Q: Which surface does this minibinder cover on its target, a cupin domain-containing protein from Betaproteobacteria?
Target: MKRWFLALALAMLGFALYAQQPGFTRKMVQDQDVSGSNRHAVQVVAEFVPGGAAGKHTHPGEELGYVLEGTLQLEIAGQPPRTLNAGEAFFVPAGAVHDGRNTGSGPAKVLATYVVEKGKPVASPAN
Starting binder: SLKNFLAQNPPSELKYFGVELGKIIKKAEEAEKSKDKKKAKKLEKEVMKMIAKLRAEMSTPFV

A: Its helices lie against the target's hydrophobic N-terminal helix, while its loop and tail meet strands and loops bearing Arg26, Asp31, His57 and Tyr114. All structures and outcomes here are computed, not measured. Each mutant is compared with the template, the best design so far.

Q: What does Tyr16→Phe + Ser59→Arg do to the binder?

A: It is predicted to be deleterious. Loop residue Tyr16 lies against target Gly119, Lys120 and Pro121, while Ser59, in the third helix, grazes target Ala19 and Gln21. The mutant has no reliable placement, so the lost hydroxyl and added bulk cannot be judged separately.

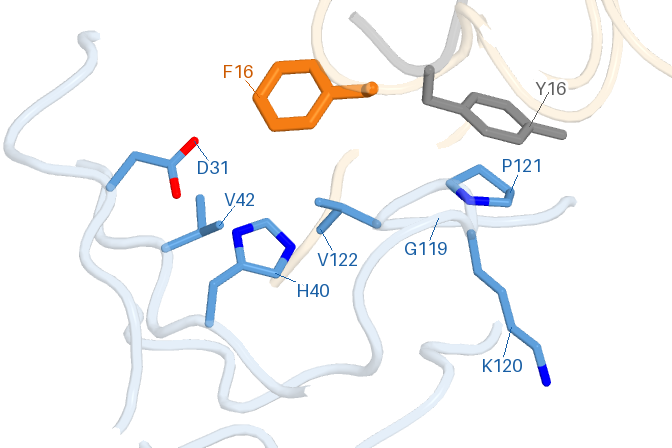
Tyr16→Phe overlaid on the template's pose near target Lys120 and Pro121, with the old side chain gray, the new orange and target residues blue. These views use one predicted model apiece and draw its polar contacts as dashes; the text counts only contacts that most of the models share.

Q: And Asn4→Glu + Pro10→Phe?

A: This scores below the template, with an uncertain pose. First-helix Asn4 hardly reaches target Gln20, whereas Pro10 rests on target Met28, Asp31 and Val42. Losing proline may loosen the loop, though the added charge could also matter.

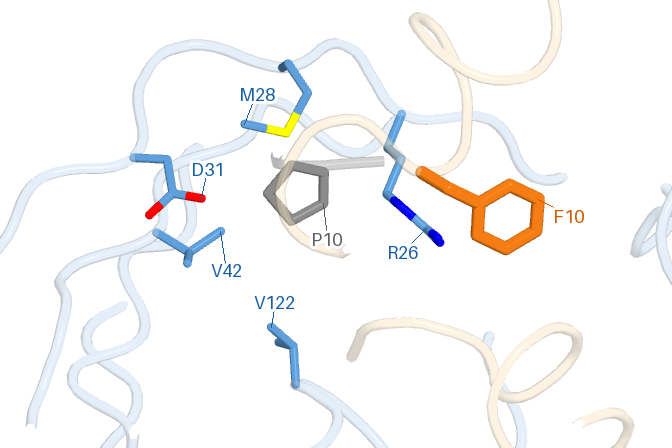
Pro10→Phe overlaid on the template's pose beside target Met28, Asp31 and Val42.

Q: How does Pro10→Lys + Phe62→Met fare?

A: A predicted loss, with no dependable pose. Besides the loop proline, it removes the tail's aromatic ring from among target Arg26, His59, Tyr114, Val122 and Ala123. Flexible methionine may fill that space poorly, but neither change is isolated.

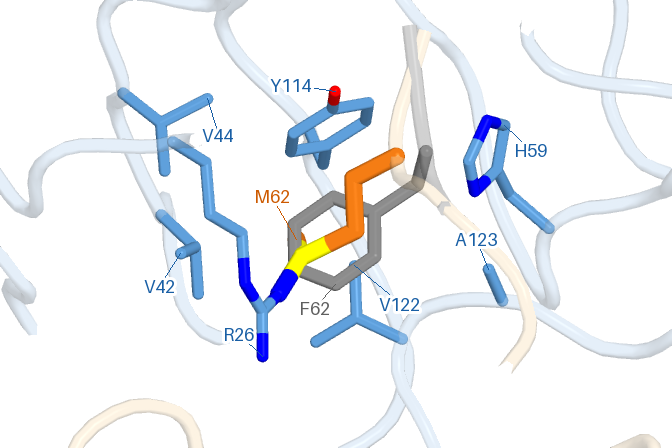
Phe62→Met with target Arg26, His59 and Tyr114.

Q: What about Val63→His?

A: It is predicted to be deleterious. The terminal valine contacts target Phe24, Phe48 and Ala54, and its backbone hydrogen-bonds to target His57, His98 and Tyr114. The mutant's placement is uncertain; histidine is probably too large or polar here.

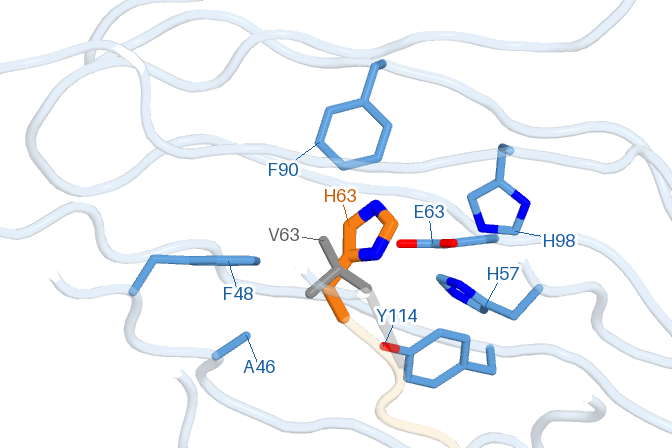
Val63→His among target Phe48, His57, His98 and Tyr114.

Q: And Phe5→Leu?

A: Neutral in the prediction, so the template stays. The first helix loses this residue's contact with target Leu17, but binder Ala7 gains a backbone hydrogen bond with target Met28. Gains and losses elsewhere may cancel.

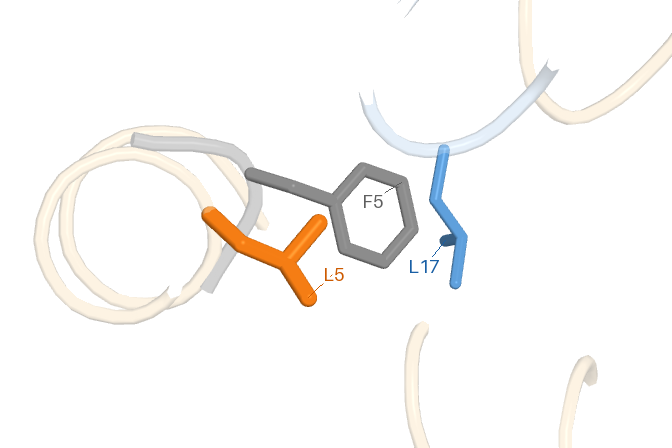
Phe5→Leu beside target Leu17.

Q: What happens with Leu21→Pro?

A: It is predicted to be beneficial and becomes the template. In the second helix, leucine only brushes target Leu10 and Leu13; proline settles against target Leu13 and Leu17. The pose shifts: binder Phe5 and Asn9 now meet target Tyr18, and binder Gln8 releases target Arg26. The compact ring may allow a closer fit to the hydrophobic helix.

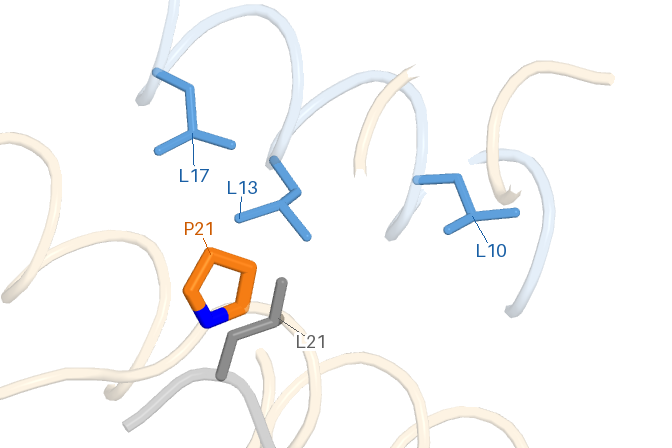
Leu21→Pro with target Leu10, Leu13 and Leu17.

Q: And Lys15→Glu + Glu44→Met?

A: A large predicted loss, with no reliable pose. In the template, loop Lys15 pairs with target Asp31, and third-helix Glu44 with target Lys2. Both salt bridges are removed, and Glu15 may repel the aspartate.

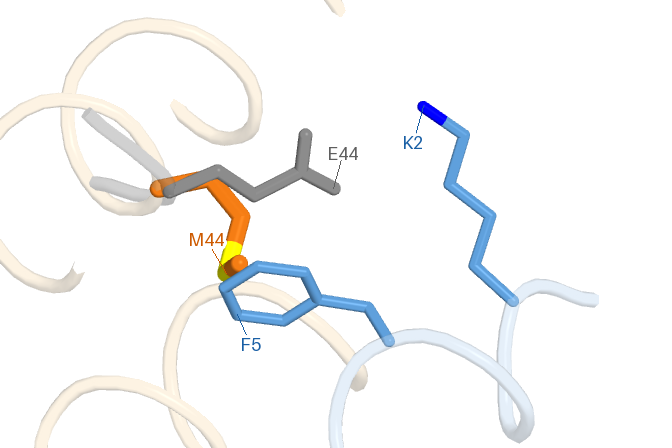
Glu44→Met overlaid on the template's pose beside target Lys2 and Phe5.

Q: How about Asn9→Tyr + Arg55→Ile?

A: The pair scores below the template. Loop Asn9 hydrogen-bonds through its backbone to target Tyr18; third-helix Arg55 lies on target Ala16 and bonds to the backbone of target Ala19. The mutant's pose is uncertain, and either change could be responsible.

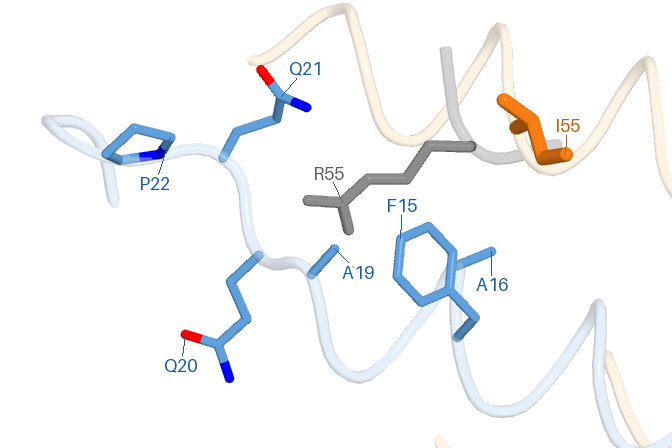
Arg55→Ile near target Ala16 and Ala19.

Q: What does Glu32→Ala + Phe62→Trp give?

A: A predicted gain, and both changes carry forward. Second-helix residue 32 trades a salt bridge with target Arg3 for a backbone hydrogen bond with target Lys2. Trp62 keeps the phenylalanine's contacts, adds target Met28 and Val44, and makes new backbone bonds to target His57 and His59. Binder Val63 now reaches target Leu72 and Gly100. The larger ring plausibly seats the tail better, though credit cannot be divided.

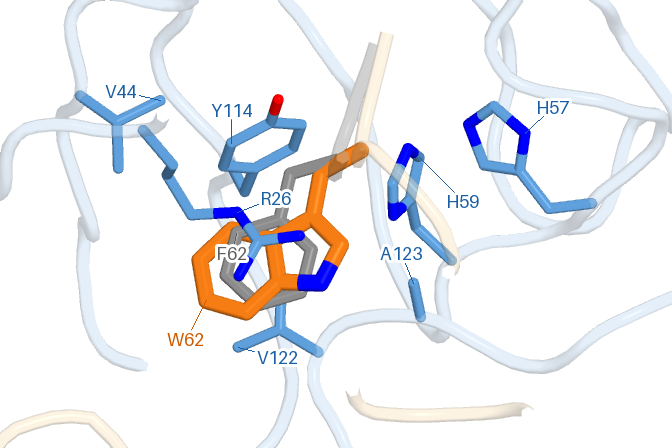
Phe62→Trp among target Arg26, Val44, His57, His59 and Tyr114.

Q: And Pro11→Tyr + Pro61→Tyr?

A: That scores far below the template, without a trustworthy pose. Loop Pro11 rests on target Leu17 and Tyr18, and tail Pro61 on target Phe24, Phe48 and Ala54. Tyrosine may be too bulky at either site.

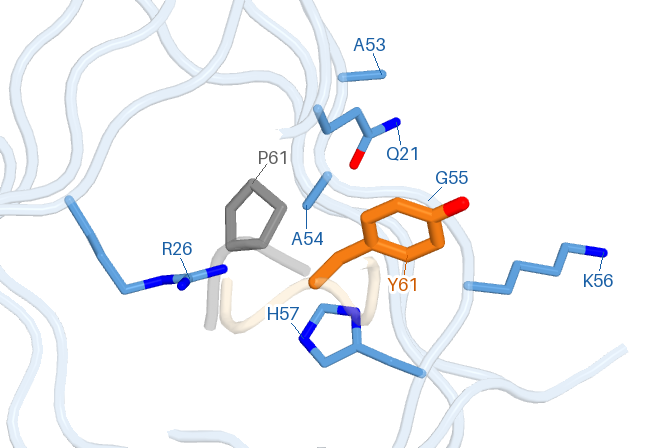
Pro61→Tyr near target Arg26, Ala54 and His57.

Q: What about Arg55→Gln?

A: It is predicted to be neutral and is not kept. Glutamine still lies on target Ala16 but lacks the bond to target Ala19, suggesting that this bond and the positive charge are dispensable.

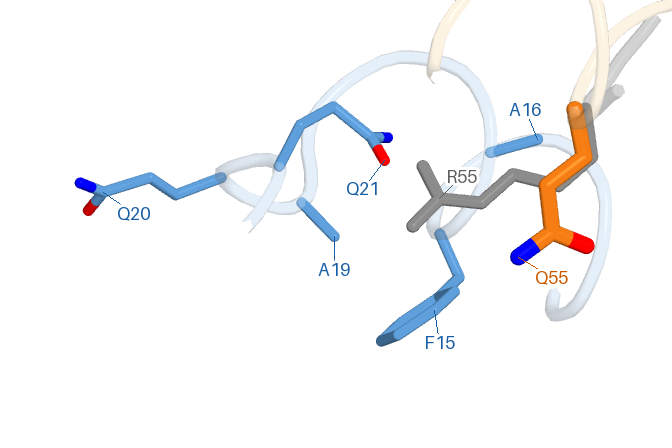
Arg55→Gln with target Ala16 and Ala19.

Q: And Ala28→Glu?

A: Strongly deleterious in the prediction, with no convincing placement. This second-helix alanine just skims target Phe5, Leu6 and Ala9. A longer, charged side chain probably suits that hydrophobic gap badly.

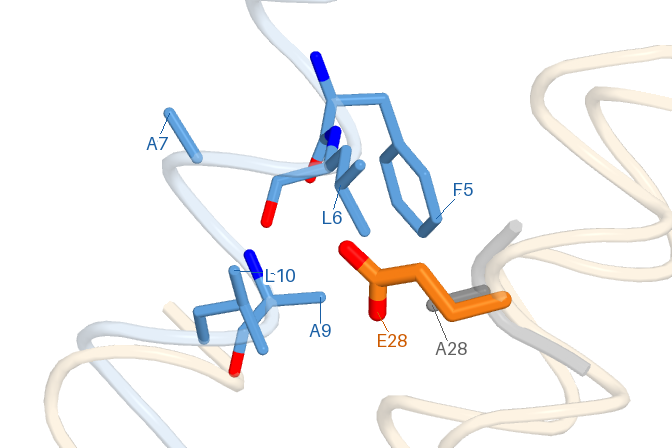
Ala28→Glu overlaid on the template's pose near target Phe5, Leu6 and Ala9.

Q: How does Phe5→Trp + Trp62→Phe compare?

A: It scores below the template. Binder residue 5 touches target Tyr18 either way. Phe62 retains the packing partners but loses the backbone bonds to target His57 and His59, and binder Val63 leaves target Leu72 and Gly100. This fits a preference for Trp62 without isolating it.

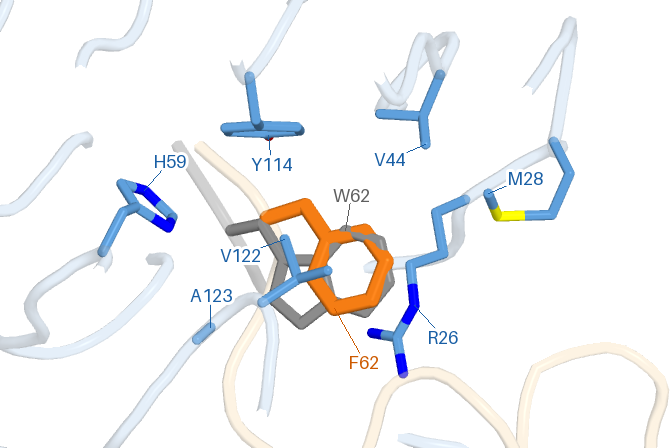
Trp62→Phe among target Arg26, His59 and Tyr114.

Q: And Ala40→Gly?

A: The predicted effect is neutral, leaving the template unchanged. This third-helix alanine scarcely meets target Lys2 and glycine has no consistent contact, so the methyl seems to contribute little.

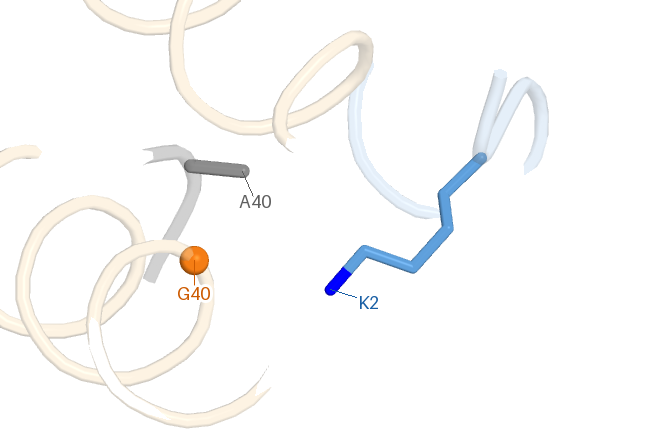
Ala40→Gly near target Lys2.

Q: What does Ala31→Asp do?

A: It brings a large predicted loss and an uncertain pose. The second-helix alanine sits against target Phe5, where burying a carboxylate would probably be costly.

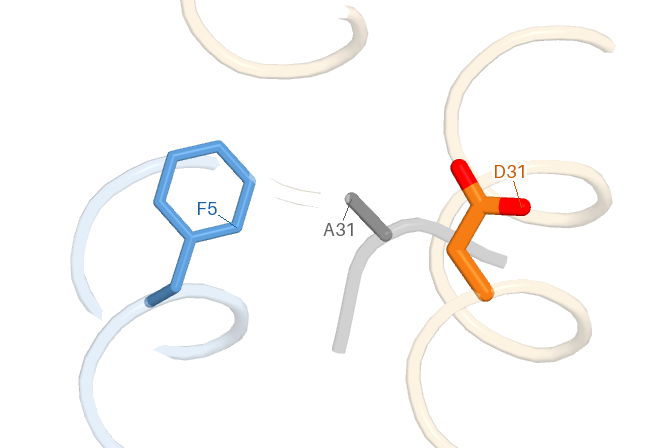
Ala31→Asp overlaid on the template's pose beside target Phe5.

Q: And Pro61→Ile?

A: It scores above the template and replaces it. Isoleucine touches the same target Phe24, Phe48 and Ala54, so the contacts do not readily explain the gain. A branched hydrophobic side chain may fill the patch better, or free the tail's backbone.

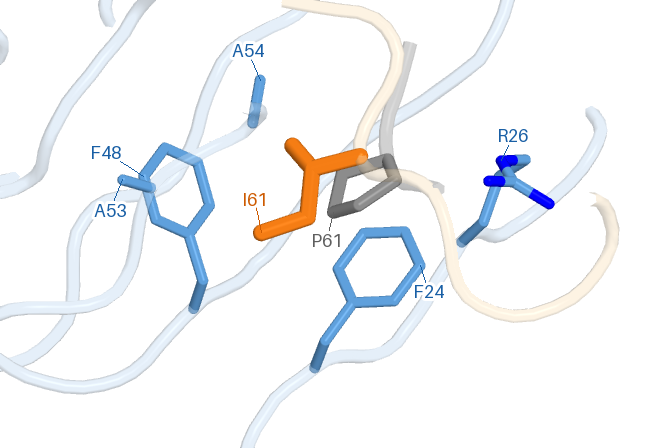
Pro61→Ile with target Phe24, Phe48 and Ala54.

Q: What about Phe17→Met + Thr60→Ile?

A: The pair is predicted to be beneficial and forms the new template. Loop residue 17 only grazes target Arg26 and Pro121 in both forms. In the tail, Ile60 keeps the backbone bond to target Arg26 and adds packing against target His57, Ala123, Ser124 and Pro125. That nonpolar contact is a plausible cause, though Met17 may contribute.

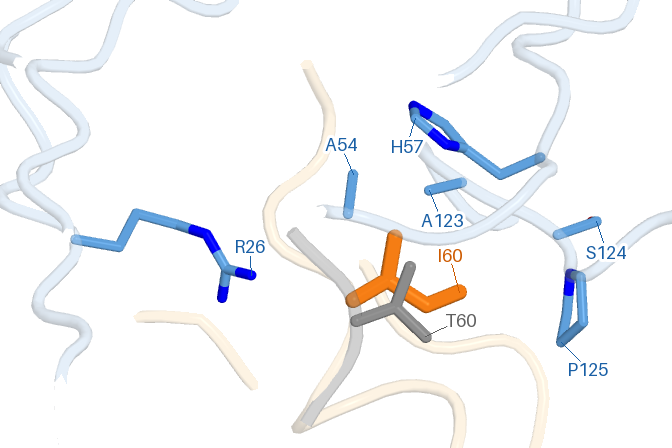
Thr60→Ile with target Arg26, His57, Ala123 and Pro125.

Q: And Tyr16→His?

A: A predicted loss. In this template, Tyr16 lies among target Met28, Asp31, His40, Val42 and Val122, and hydrogen-bonds to Asp31. Histidine loses that bond and the Met28 and His40 contacts, suggesting that tyrosine's reach and hydroxyl matter.

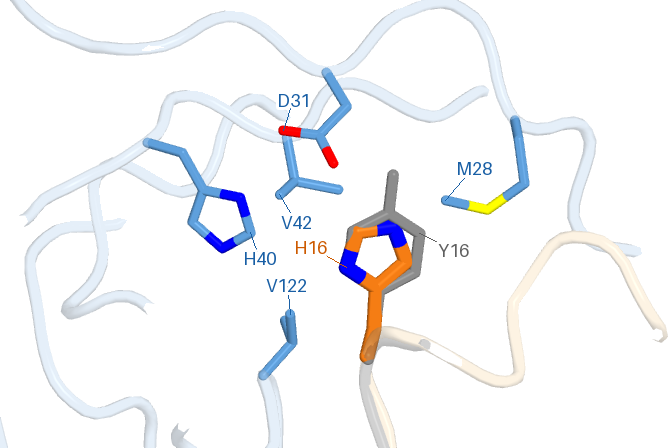
Tyr16→His among target Met28, Asp31, His40, Val42 and Val122.

Q: How does Ala52→Phe + Ser59→Asn fare?

A: It scores about level with the template and is not adopted. In the third helix, Phe52 gains contact with target Met12, while residue 59 exchanges a hydrogen bond to target Gln21 for simple packing. The effects may be small or offsetting.

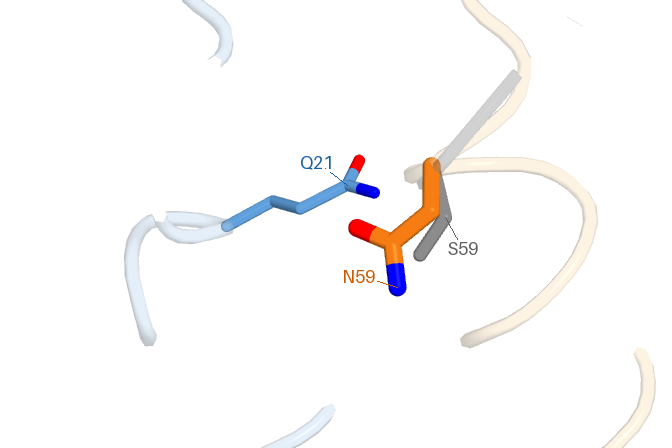
Ser59→Asn beside target Gln21.

Q: Which design is best overall?

A: The one carrying Phe17→Met + Leu21→Pro + Glu32→Ala + Thr60→Ile + Pro61→Ile + Trp62 in place of Phe62. It scores far above the start, with a confidently predicted interface.
Final binder: SLKNFLAQNPPSELKYMGVEPGKIIKKAEEAAKSKDKKKAKKLEKEVMKMIAKLRAEMSIIWV

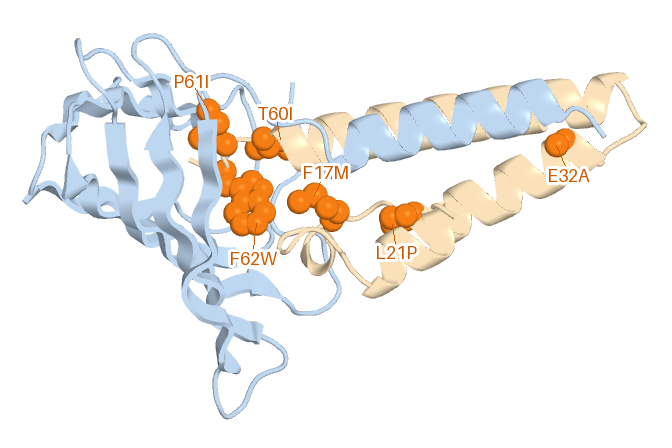
The final complex, with the target pale blue, the binder pale orange and side chains that differ from the start as orange spheres.

Q: What does this target want from a binder?

A: The predictions favor a hydrophobic tail whose backbone can hydrogen-bond to target Arg26, His57, His59 and Tyr114: isoleucine at binder position 61, valine over histidine at 63, and, on evidence from paired changes, isoleucine at 60 and tryptophan at 62. In the binder's loop, they favor Tyr16 reaching target Asp31.

Against the target's N-terminal helix, they favor compact nonpolar residues, namely binder Pro21, Ala28 and Ala31; acidic side chains at 28 or 31 are to be avoided. The binder's Lys15 and Glu44 salt bridges seem worth keeping, though they are only removed together. Binder positions 40, 52, 55 and 59 appear to tolerate some substitutions, with no predicted gain.